# Nanobody mutations against a Thermosphaera aggregans TusA family sulfurtransferase

Target, the sulfurtransferase TusA family protein: MRYLRYVNLGVKMEVDLTKSASCSDNPVTRILNLLNEGIKEFIVIVRKDTVPFDFARLVAMKKGYEVEKLEEAEIIVKLRFKKK

Starting nanobody, numbered sequentially along the chain: QVKLEESGGGLVQAGGSLRLSCAASERLSDDDVVAWFRQAPGAEREFVAVIFMDDGDSYYADSVKGRFTISRDNAKVTVYLQMNNLKREDTAVYFCAVGSSEGVSLFEDAYDYWGQGTQVTVSS

Co-folded model of the target and the binder:
């Protein structure tokens, strides 16, 4: 399987992190890895109880990213990270 | 390698205040974060607050926002937790922990070094 999909025209990378099953697969760690790789813009789908918006925004701002809520349901939120 | 020692716990009446200290055996790095967790009897450890050692930015659990303040000394050897307007549900053993800002998290498994804990008991 190739890494991630490249066939999406004009579509930002999107990662679903709502199904992390263990402590070692921590969604915050996965987001930090994306930030440290310097990916210019990406979208994550997370549970609000594991990645609160204000926490994600604080962490991202330290790496020079802005964070925007794209969609919000009761327990799930879709966040866009964009490098400034 | 770094050793942490919490102090300042004790018995306090509801509505009262306590200040916890977390003393590190050596100066902490700008790349470190320090968190406070707490554990009530029979419960899992619960995130309380975290401070970034480089600039002092902080994040708090909803249950303590506006009542607790995390801070650090200029030498980056001691981290504090000022706890105001204490409630019975704040009763717990409080632990400080150090981790990397590259792995900062609201979960205990992100933190490499832990103190032994200090008991806080809030009487009604």
């Amino acid at each position: 399987m190739r890494y991630l999909r490249y066939v999406n025209l004009g579509v930002k990378m999107e990662v679903d992190l709502t199904k992390s099953a263990s402590c070692s697969d921590n969604p915050v760690t996965r987001i930090l890895n994306l930030l440290n790789e310097g990916i210019k813009e990406f979208i994550v789908i997370v549970r609000k109880d594991t990645v609160p918006f204000d926490f994600a925004r604080l962490v991202a701002m330290k790496k020079g990213y802005e964070v925007e809520k794209l969609e919000e349901a009761e327990i799930i939120v879709k966040l866009r990270f964009k490098k400034k | 390698q770094v050793k942490l020692e919490e102090s300042g716990g004790g018995l306090v009446q509801a509505g009262g205040s306590l200040r916890l200290s977390c003393a590190a055996s050596e100066r902490l790095s700008d790349d470190d974060v320090v968190a406070w967790f707490r554990q009530a009897p029979g419960a899992e450890r619960e995130f309380v607050a975290v401070i970034f050692m480089d600039d002092g930015d902080s994040y708090y659990a909803d249950s303590v926002k506006g009542r607790f303040t995390i801070s650090r000394d200029n030498a980056k050897v001691t981290v504090y937790l000022q706890m105001n307007n204490l409630k019975r549900e704040d009763t717990a053993v409080y632990f400080c922990a150090v981790g990397s800002s590259e792995g900062v998290s609201l979960f205990e498994d992100a933190y490499d070094y832990w103190g032994q804990g200090t008991q806080v008991t809030v009487s009604s």

All structures and binding effects described here were predicted, and none was measured.

## Trial 1: Glu102Ile and Gly103Val

With Glu102Ile and Gly103Val in CDR3, the nanobody ranked lower than the starting design. Glu102 had formed a hydrogen bond with target Asn36 and a salt bridge with target Lys63, while Gly103 only grazed target Leu32. The variant had no reliable pose. Isoleucine can make neither polar interaction, a plausible cost, though the valine may also have contributed.

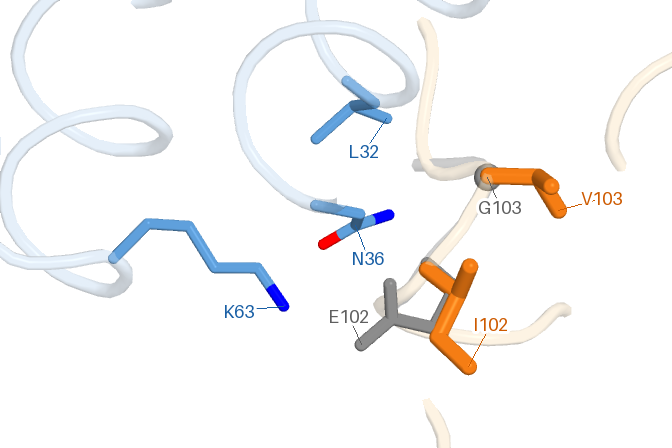
Glu102Ile and Gly103Val near target Leu32, Asn36 and Lys63, with old side chains in gray, new ones in orange and target residues in blue. Throughout, dashed lines are the polar contacts of just the one model drawn; the description keeps to bonds found in a majority of the models.

## Trial 2: Leu106Pro and Asp109Ile

Leu106Pro with Asp109Ile scored far below the starting design. Leu106 had rested against target Pro52 and Phe55, and Asp109 against target Cys23. The new complex could not be modelled with confidence. Proline shortens the hydrophobic side chain and constrains the backbone, so it may have disturbed CDR3.

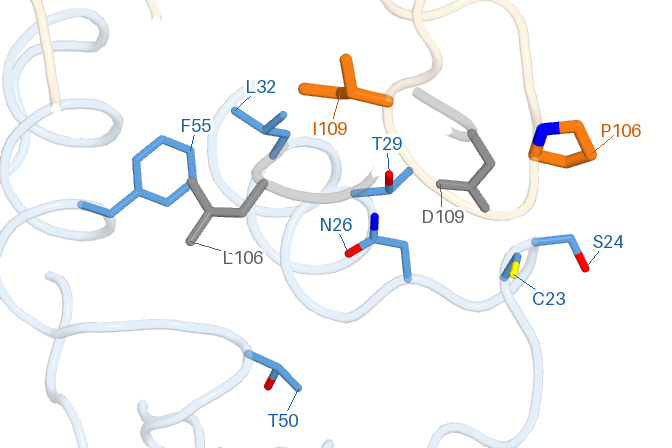
Leu106Pro and Asp109Ile overlaid on the earlier pose, with target Cys23, Thr50 and Phe55 among the residues drawn.

## Trial 3: Asp57Thr and Ser105Leu

The pairing of Asp57Thr in CDR2 with Ser105Leu ranked lower than the starting design. Thr57 still touched target Leu58 but lost the aspartate's packing and salt bridge with target Lys62. Leu105 traded a hydrogen bond to target Asn26 for packing on target Phe55. Binder Val104 switched from Phe55 to target Val28 and Thr29, and binder Phe107 lost target Thr50. The new packing apparently did not repay these losses.

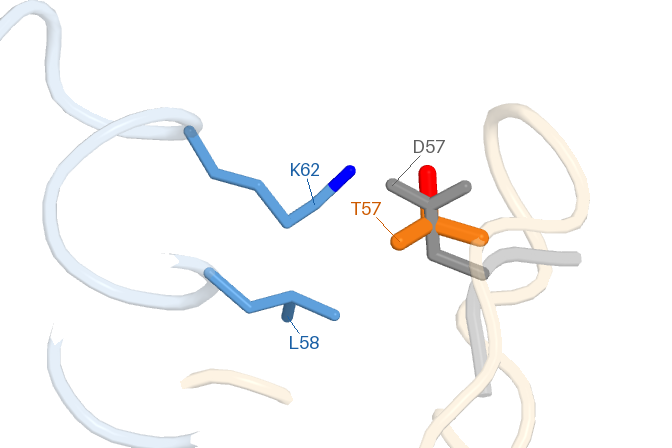
Asp57Thr beside target Leu58 and Lys62.

## Trial 4: Asp57Glu and Leu106Met

Asp57Glu and Leu106Met together scored below the starting design, and the pose was uncertain. Glutamate kept the charge that had paired with target Lys62, and methionine remained hydrophobic where leucine had met target Pro52 and Phe55. Both are longer and more flexible, suggesting that shape mattered at one or both sites.

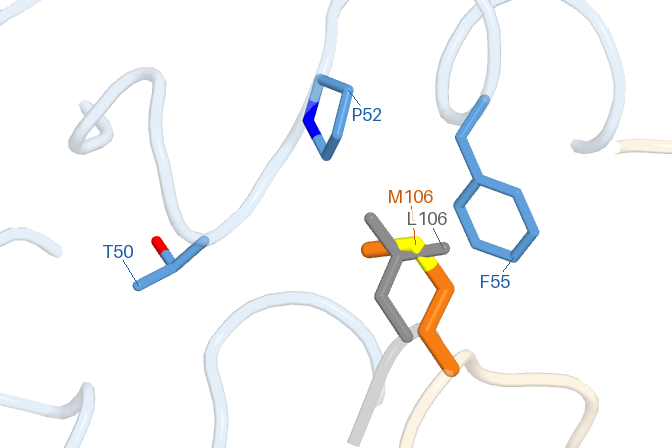
Leu106Met with target Thr50, Pro52 and Phe55.

## Trial 5: Asp57Asn and Leu106Tyr

A variant carrying Asp57Asn and Leu106Tyr ranked much lower than the starting design. No dependable pose emerged. Asparagine resembles aspartate in size but cannot form its salt bridge with target Lys62, and tyrosine may have been too bulky for leucine's place against target Pro52 and Phe55.

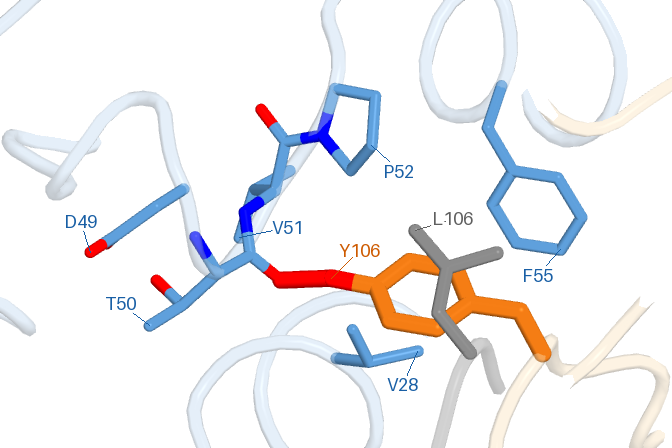
Leu106Tyr with target Val28, Asp49, Thr50, Val51, Pro52 and Phe55.

## Trial 6: Tyr59Arg and Val104Ile

Combining Tyr59Arg in CDR2 with Val104Ile gave a design that scored well below the starting one. Tyr59 had lain against target Asp54 and Phe55, and Val104 had also touched Phe55. The variant's placement was unreliable. Arginine could in principle pair with the target's Asp54, but losing the aromatic ring was a larger chemical change than lengthening valine, and seemed the likelier cause.

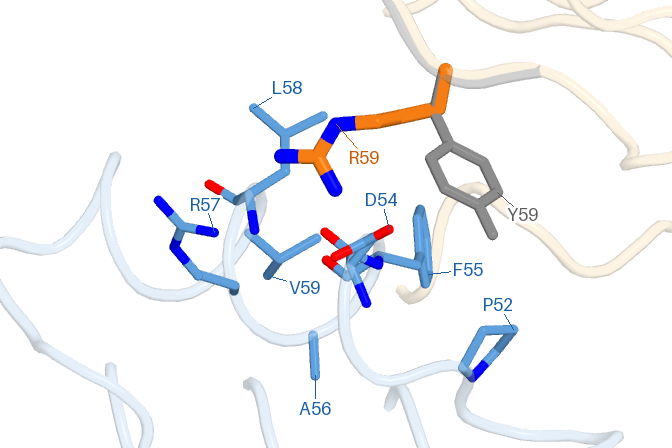
Tyr59Arg overlaid on the earlier pose, near target residues including Asp54, Phe55, Arg57 and Leu58.

## Trial 7: Ser101Ala and Ser105Gly

Ser101Ala plus Ser105Gly ranked about level with the starting design, which stayed the current lead. Ser101 had only brushed target Leu32, and alanine made no consistent contact. Gly105 gave up the hydrogen bond to target Asn26 and lightly touched target Val28 and Phe55. Neither serine hydroxyl appeared essential.

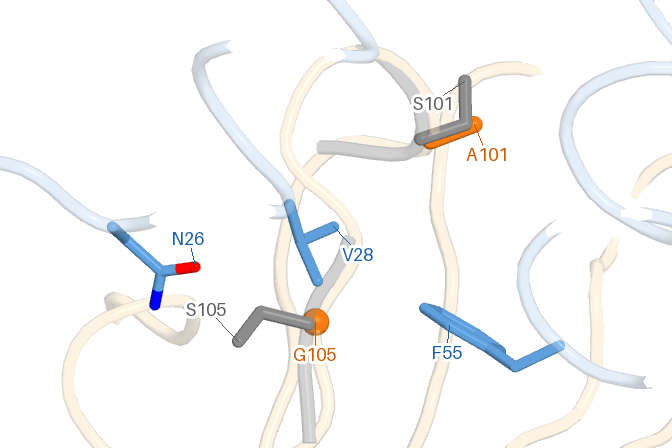
Ser105Gly and Ser101Ala with target Asn26, Val28 and Phe55.

## Trial 8: Asp55Ser and Phe107Gln

Asp55Ser and Phe107Gln left the ranking essentially unchanged and were not kept. Binder Ser55 made a hydrogen bond to target Lys62 in place of a salt bridge, and binder Asp57 stopped packing on that lysine. Gln107 lost the phenylalanine's contact with target Thr50 and just reached target Asn26. A neutral partner for the lysine seemed acceptable at 55, and the ring at 107 dispensable.

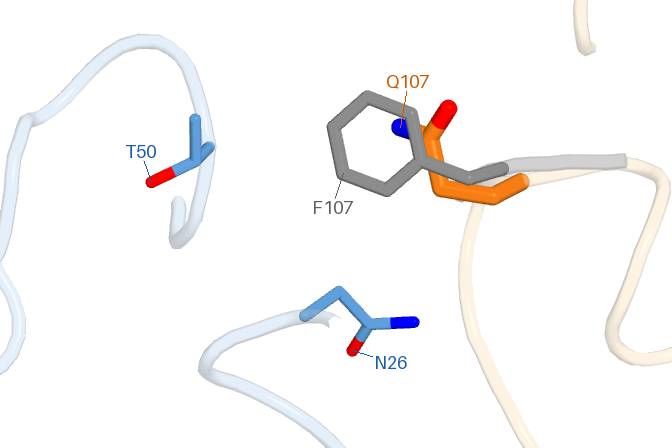
Phe107Gln with target Asn26 and Thr50.

## Trial 9: Phe52Gln and Asp109Val

With Phe52Gln in CDR2 and Asp109Val, the design scored far below the current lead and had no trustworthy pose. Phe52 had packed against target Leu58 and Lys62, and glutamine offers much less nonpolar surface to a leucine or to a lysine's carbon chain. Valine, like the isoleucine tried at 109, also put a branched side chain where aspartate had met target Cys23. Either could have been responsible.

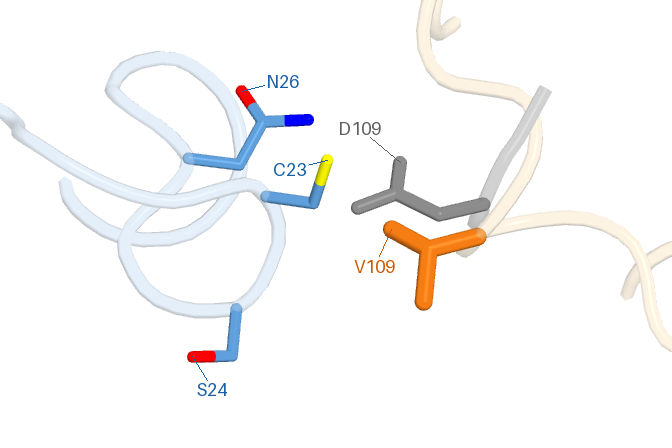
Asp109Val overlaid on the earlier pose, beside target Cys23, Ser24 and Asn26.

## Trial 10: Leu106Phe and Phe107Gln

Leu106Phe with Phe107Gln ranked much lower than the current lead. The prediction settled on no convincing arrangement to replace the contacts with target Pro52, Phe55 and Thr50. Since Phe107Gln had been tolerated in trial 8, suspicion fell on position 106, where an aromatic ring may not fit the space that leucine filled.

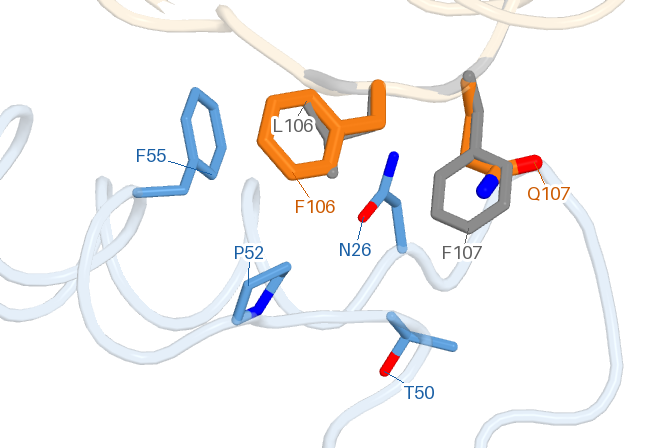
Leu106Phe and Phe107Gln overlaid on the earlier pose, with target Asn26, Thr50, Pro52 and Phe55.

## Trial 11: Phe52Trp and Gly103Arg

Phe52Trp and Gly103Arg scored above the starting design, and this variant became the current lead. Trp52 packed on target Leu58 and Lys62 as phenylalanine had, perhaps covering them more fully with its larger ring. Arg103 skimmed target Thr29 as well as the Leu32 that glycine had grazed. The contacts changed too little to show which mutation helped.

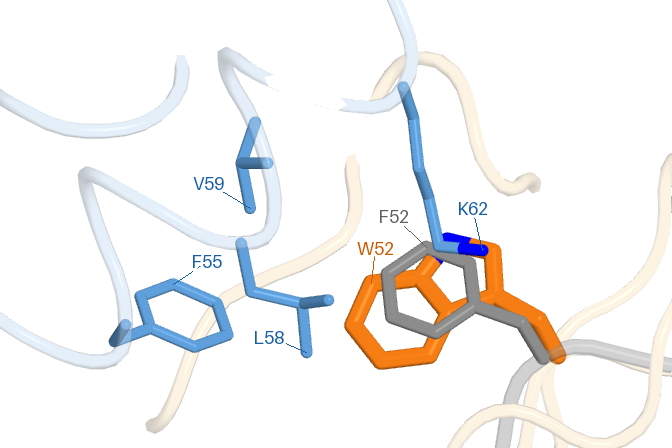
Phe52Trp with target Phe55, Leu58, Val59 and Lys62.

## Trial 12: Glu102Thr and Phe107Gln

Adding Glu102Thr and Phe107Gln produced a design that ranked lower than the current lead. Thr102 made only glancing contact with target Leu32 and Asn36, without the hydrogen bond to Asn36 or the salt bridge to target Lys63. Gln107 again traded target Thr50 for a light touch on Asn26. That exchange had been tolerated before, so losing the long acidic side chain at 102 was the likelier cost.

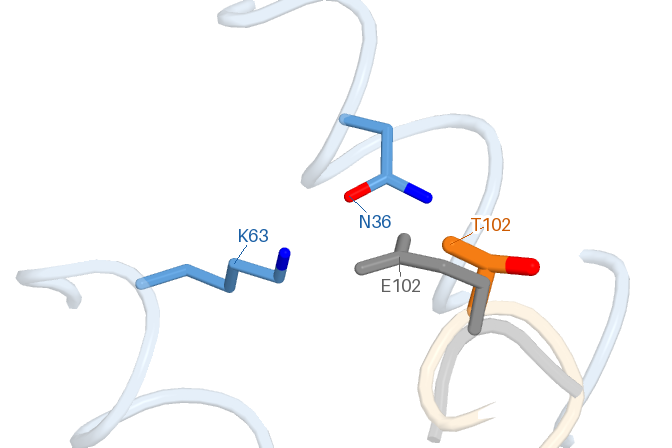
Glu102Thr beside target Asn36 and Lys63.

## Trial 13: Arg103Tyr and Val104Gln

The Arg103Tyr and Val104Gln variant scored well below the current lead. Tyr103 packed on target Thr29, which arginine had only skimmed. Gln104 lost valine's packing on target Phe55 and sat loosely near target Val28, Leu32 and Val59. Binder Trp52 gained contact with Phe55, and binder Tyr59 with target Leu58. A polar amide among such hydrophobic neighbors may have cost more than these gains returned.

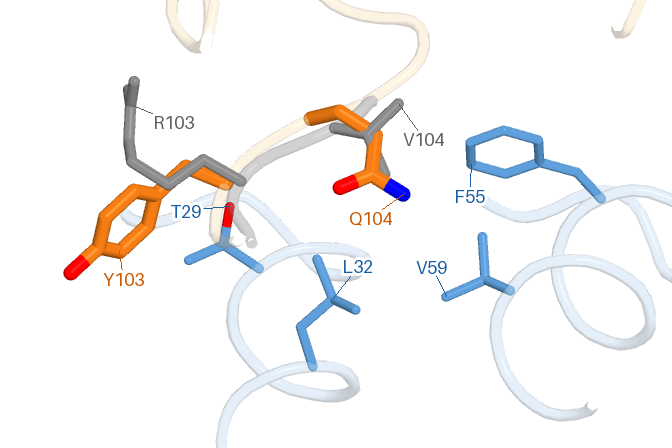
Val104Gln and Arg103Tyr with target Thr29, Leu32, Phe55 and Val59.

## Trial 14: Tyr59Leu and Phe107Leu

Tyr59Leu together with Phe107Leu ranked far lower than the current lead, with no well-defined pose. The mutations removed the rings that had touched target Asp54 and Phe55 (from 59) and target Thr50 (from 107). As position 107 had already done without a ring, leucine was probably a poor substitute for the broad, flat tyrosine.

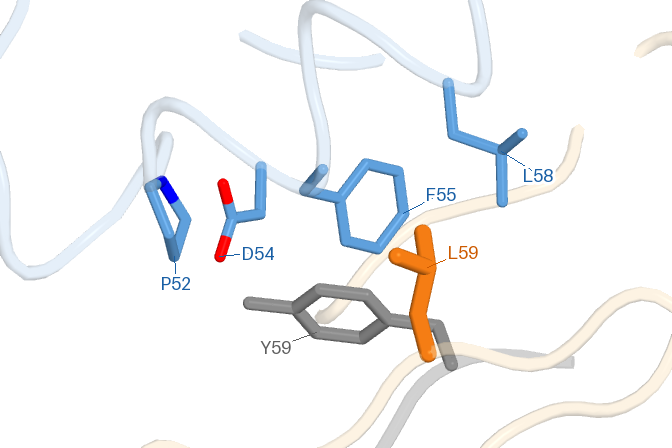
Tyr59Leu with target Pro52, Asp54, Phe55 and Leu58.

## Trial 15: Ser58Thr and Tyr59Leu

Ser58Thr paired with Tyr59Leu scored far below the current lead, and the binding geometry was unresolved. Binder Ser58 had made only faint contact with target Leu58, and threonine is a modest change. Tyr59Leu had now failed with different partners, strengthening the inference that target Asp54 and Phe55 favored tyrosine's ring.

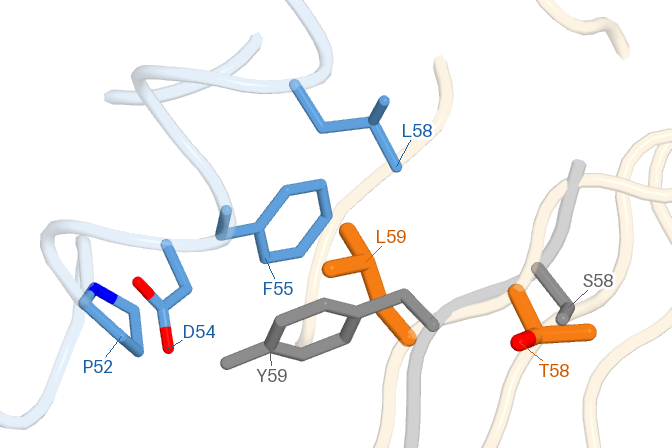
Tyr59Leu and Ser58Thr with target Pro52, Asp54, Phe55 and Leu58.

## Trial 16: Val104Ile and Asp109Gly

With Val104Ile and Asp109Gly, the design ranked higher and took over as the current lead. Ile104 kept the packing on target Phe55, while Gly109 had no steady contact where aspartate had met target Cys23. Binder Trp52 gained target Val59, and binder Ser105 lost a contact it had by then acquired with target Val28. Isoleucine may have filled the hydrophobic site better, or glycine may have relaxed the loop. The result also pointed to Tyr59Arg as the main problem in trial 6.

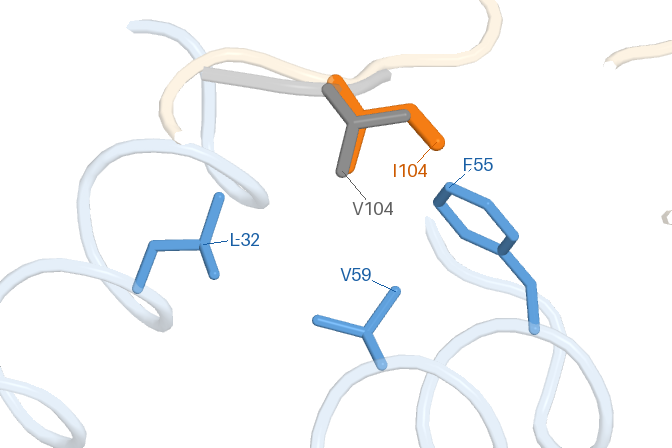
Val104Ile with target Leu32, Phe55 and Val59.

## Trial 17: Phe107Ser and Ala110Thr

Phe107Ser and Ala110Thr scored above the current lead, and both were carried forward. Ser107 gave up the packing on target Thr50 and just touched target Asn26. Thr110 packed on Asn26, where alanine had made no consistent contact, and binder Ser105 regained target Val28. Small polar side chains may suit this polar target loop, though the two mutations were not tested separately.

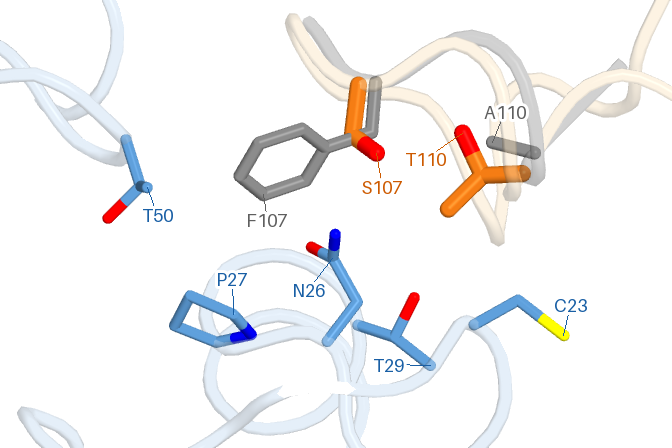
Phe107Ser and Ala110Thr with target Cys23, Asn26, Pro27, Thr29 and Thr50.

## Trial 18: Tyr59Glu and Gly109Arg

Introducing Tyr59Glu and Gly109Arg gave a variant that ranked much lower than the current lead. It could not be placed reliably. Glutamate removed the ring from target Phe55 and would bring a like charge near target Asp54. Arginine added bulk where glycine, in the current lead, lightly touched target Cys23, and could have crowded that loop.

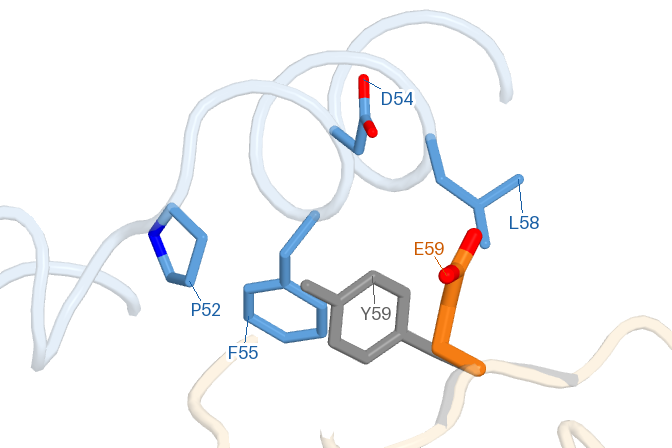
Tyr59Glu overlaid on the earlier pose, with target Pro52, Asp54, Phe55 and Leu58.

## Trial 19: Ile104Ala and Ser105Asp

Ile104Ala with Ser105Asp scored far below the current lead and yielded no credible pose. Ile104 had packed on target Phe55, and Ser105 on target Val28. Alanine probably left a gap, while aspartate would have put a charge against a nonpolar surface.

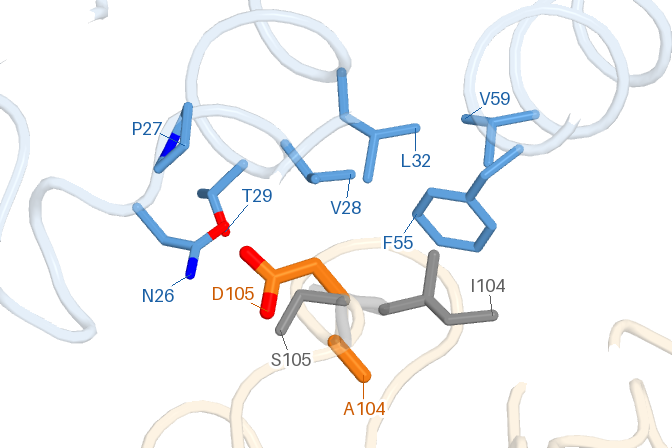
Ser105Asp and Ile104Ala overlaid on the earlier pose, with target Val28, Leu32 and Phe55 among the residues drawn.

## The final design

The best design was that of trial 17, carrying Phe52Trp, Gly103Arg, Val104Ile, Phe107Ser, Asp109Gly and Ala110Thr. It ranked far higher than the starting design, and its interface was predicted with confidence.

Final sequence: QVKLEESGGGLVQAGGSLRLSCAASERLSDDDVVAWFRQAPGAEREFVAVIWMDDGDSYYADSVKGRFTISRDNAKVTVYLQMNNLKREDTAVYFCAVGSSERISLSEGTYDYWGQGTQVTVSS

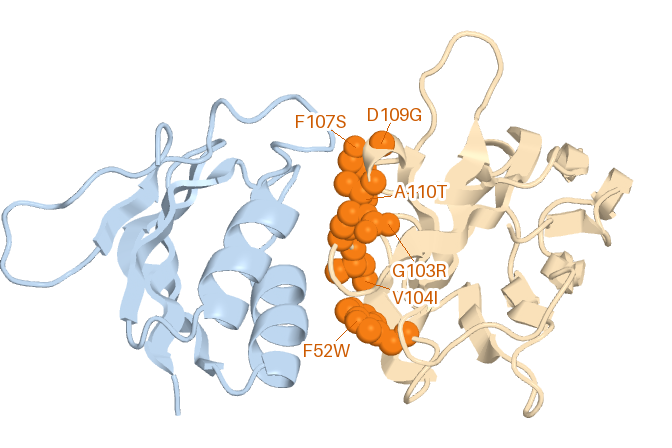
The whole final complex, with the target in pale blue, the binder in pale orange and side chains that differ from the start as orange spheres.

## What the target wants from a binder

The predictions favored a close hydrophobic fit around target Phe55, supplied by binder Tyr59, Ile104 and Leu106. Every variant that replaced Tyr59 or Leu106 ranked lower, even with another hydrophobic residue, although each carried a second mutation. Position 104 did best with a branched hydrophobic side chain. A large aromatic ring was favored at binder position 52, where tryptophan covered target Leu58, Val59 and Lys62.

Acidic residues were favored opposite the target's lysines: binder Asp57 for Lys62, and binder Glu102 for Lys63 and nearby Asn36. Binder Asp55 also paired with Lys62, but serine appeared tolerable there.

Near target Cys23, Asn26 and Val28, the predictions leaned toward small, uncharged binder residues: Ser105, Ser107, Gly109 and Thr110. The changes to avoid, as inferred from paired mutations, were replacing Tyr59, Leu106, Asp57 or Glu102, putting glutamine at 52, making 104 small or polar, and placing leucine or aspartate at 105 or a branched or bulky residue at 109.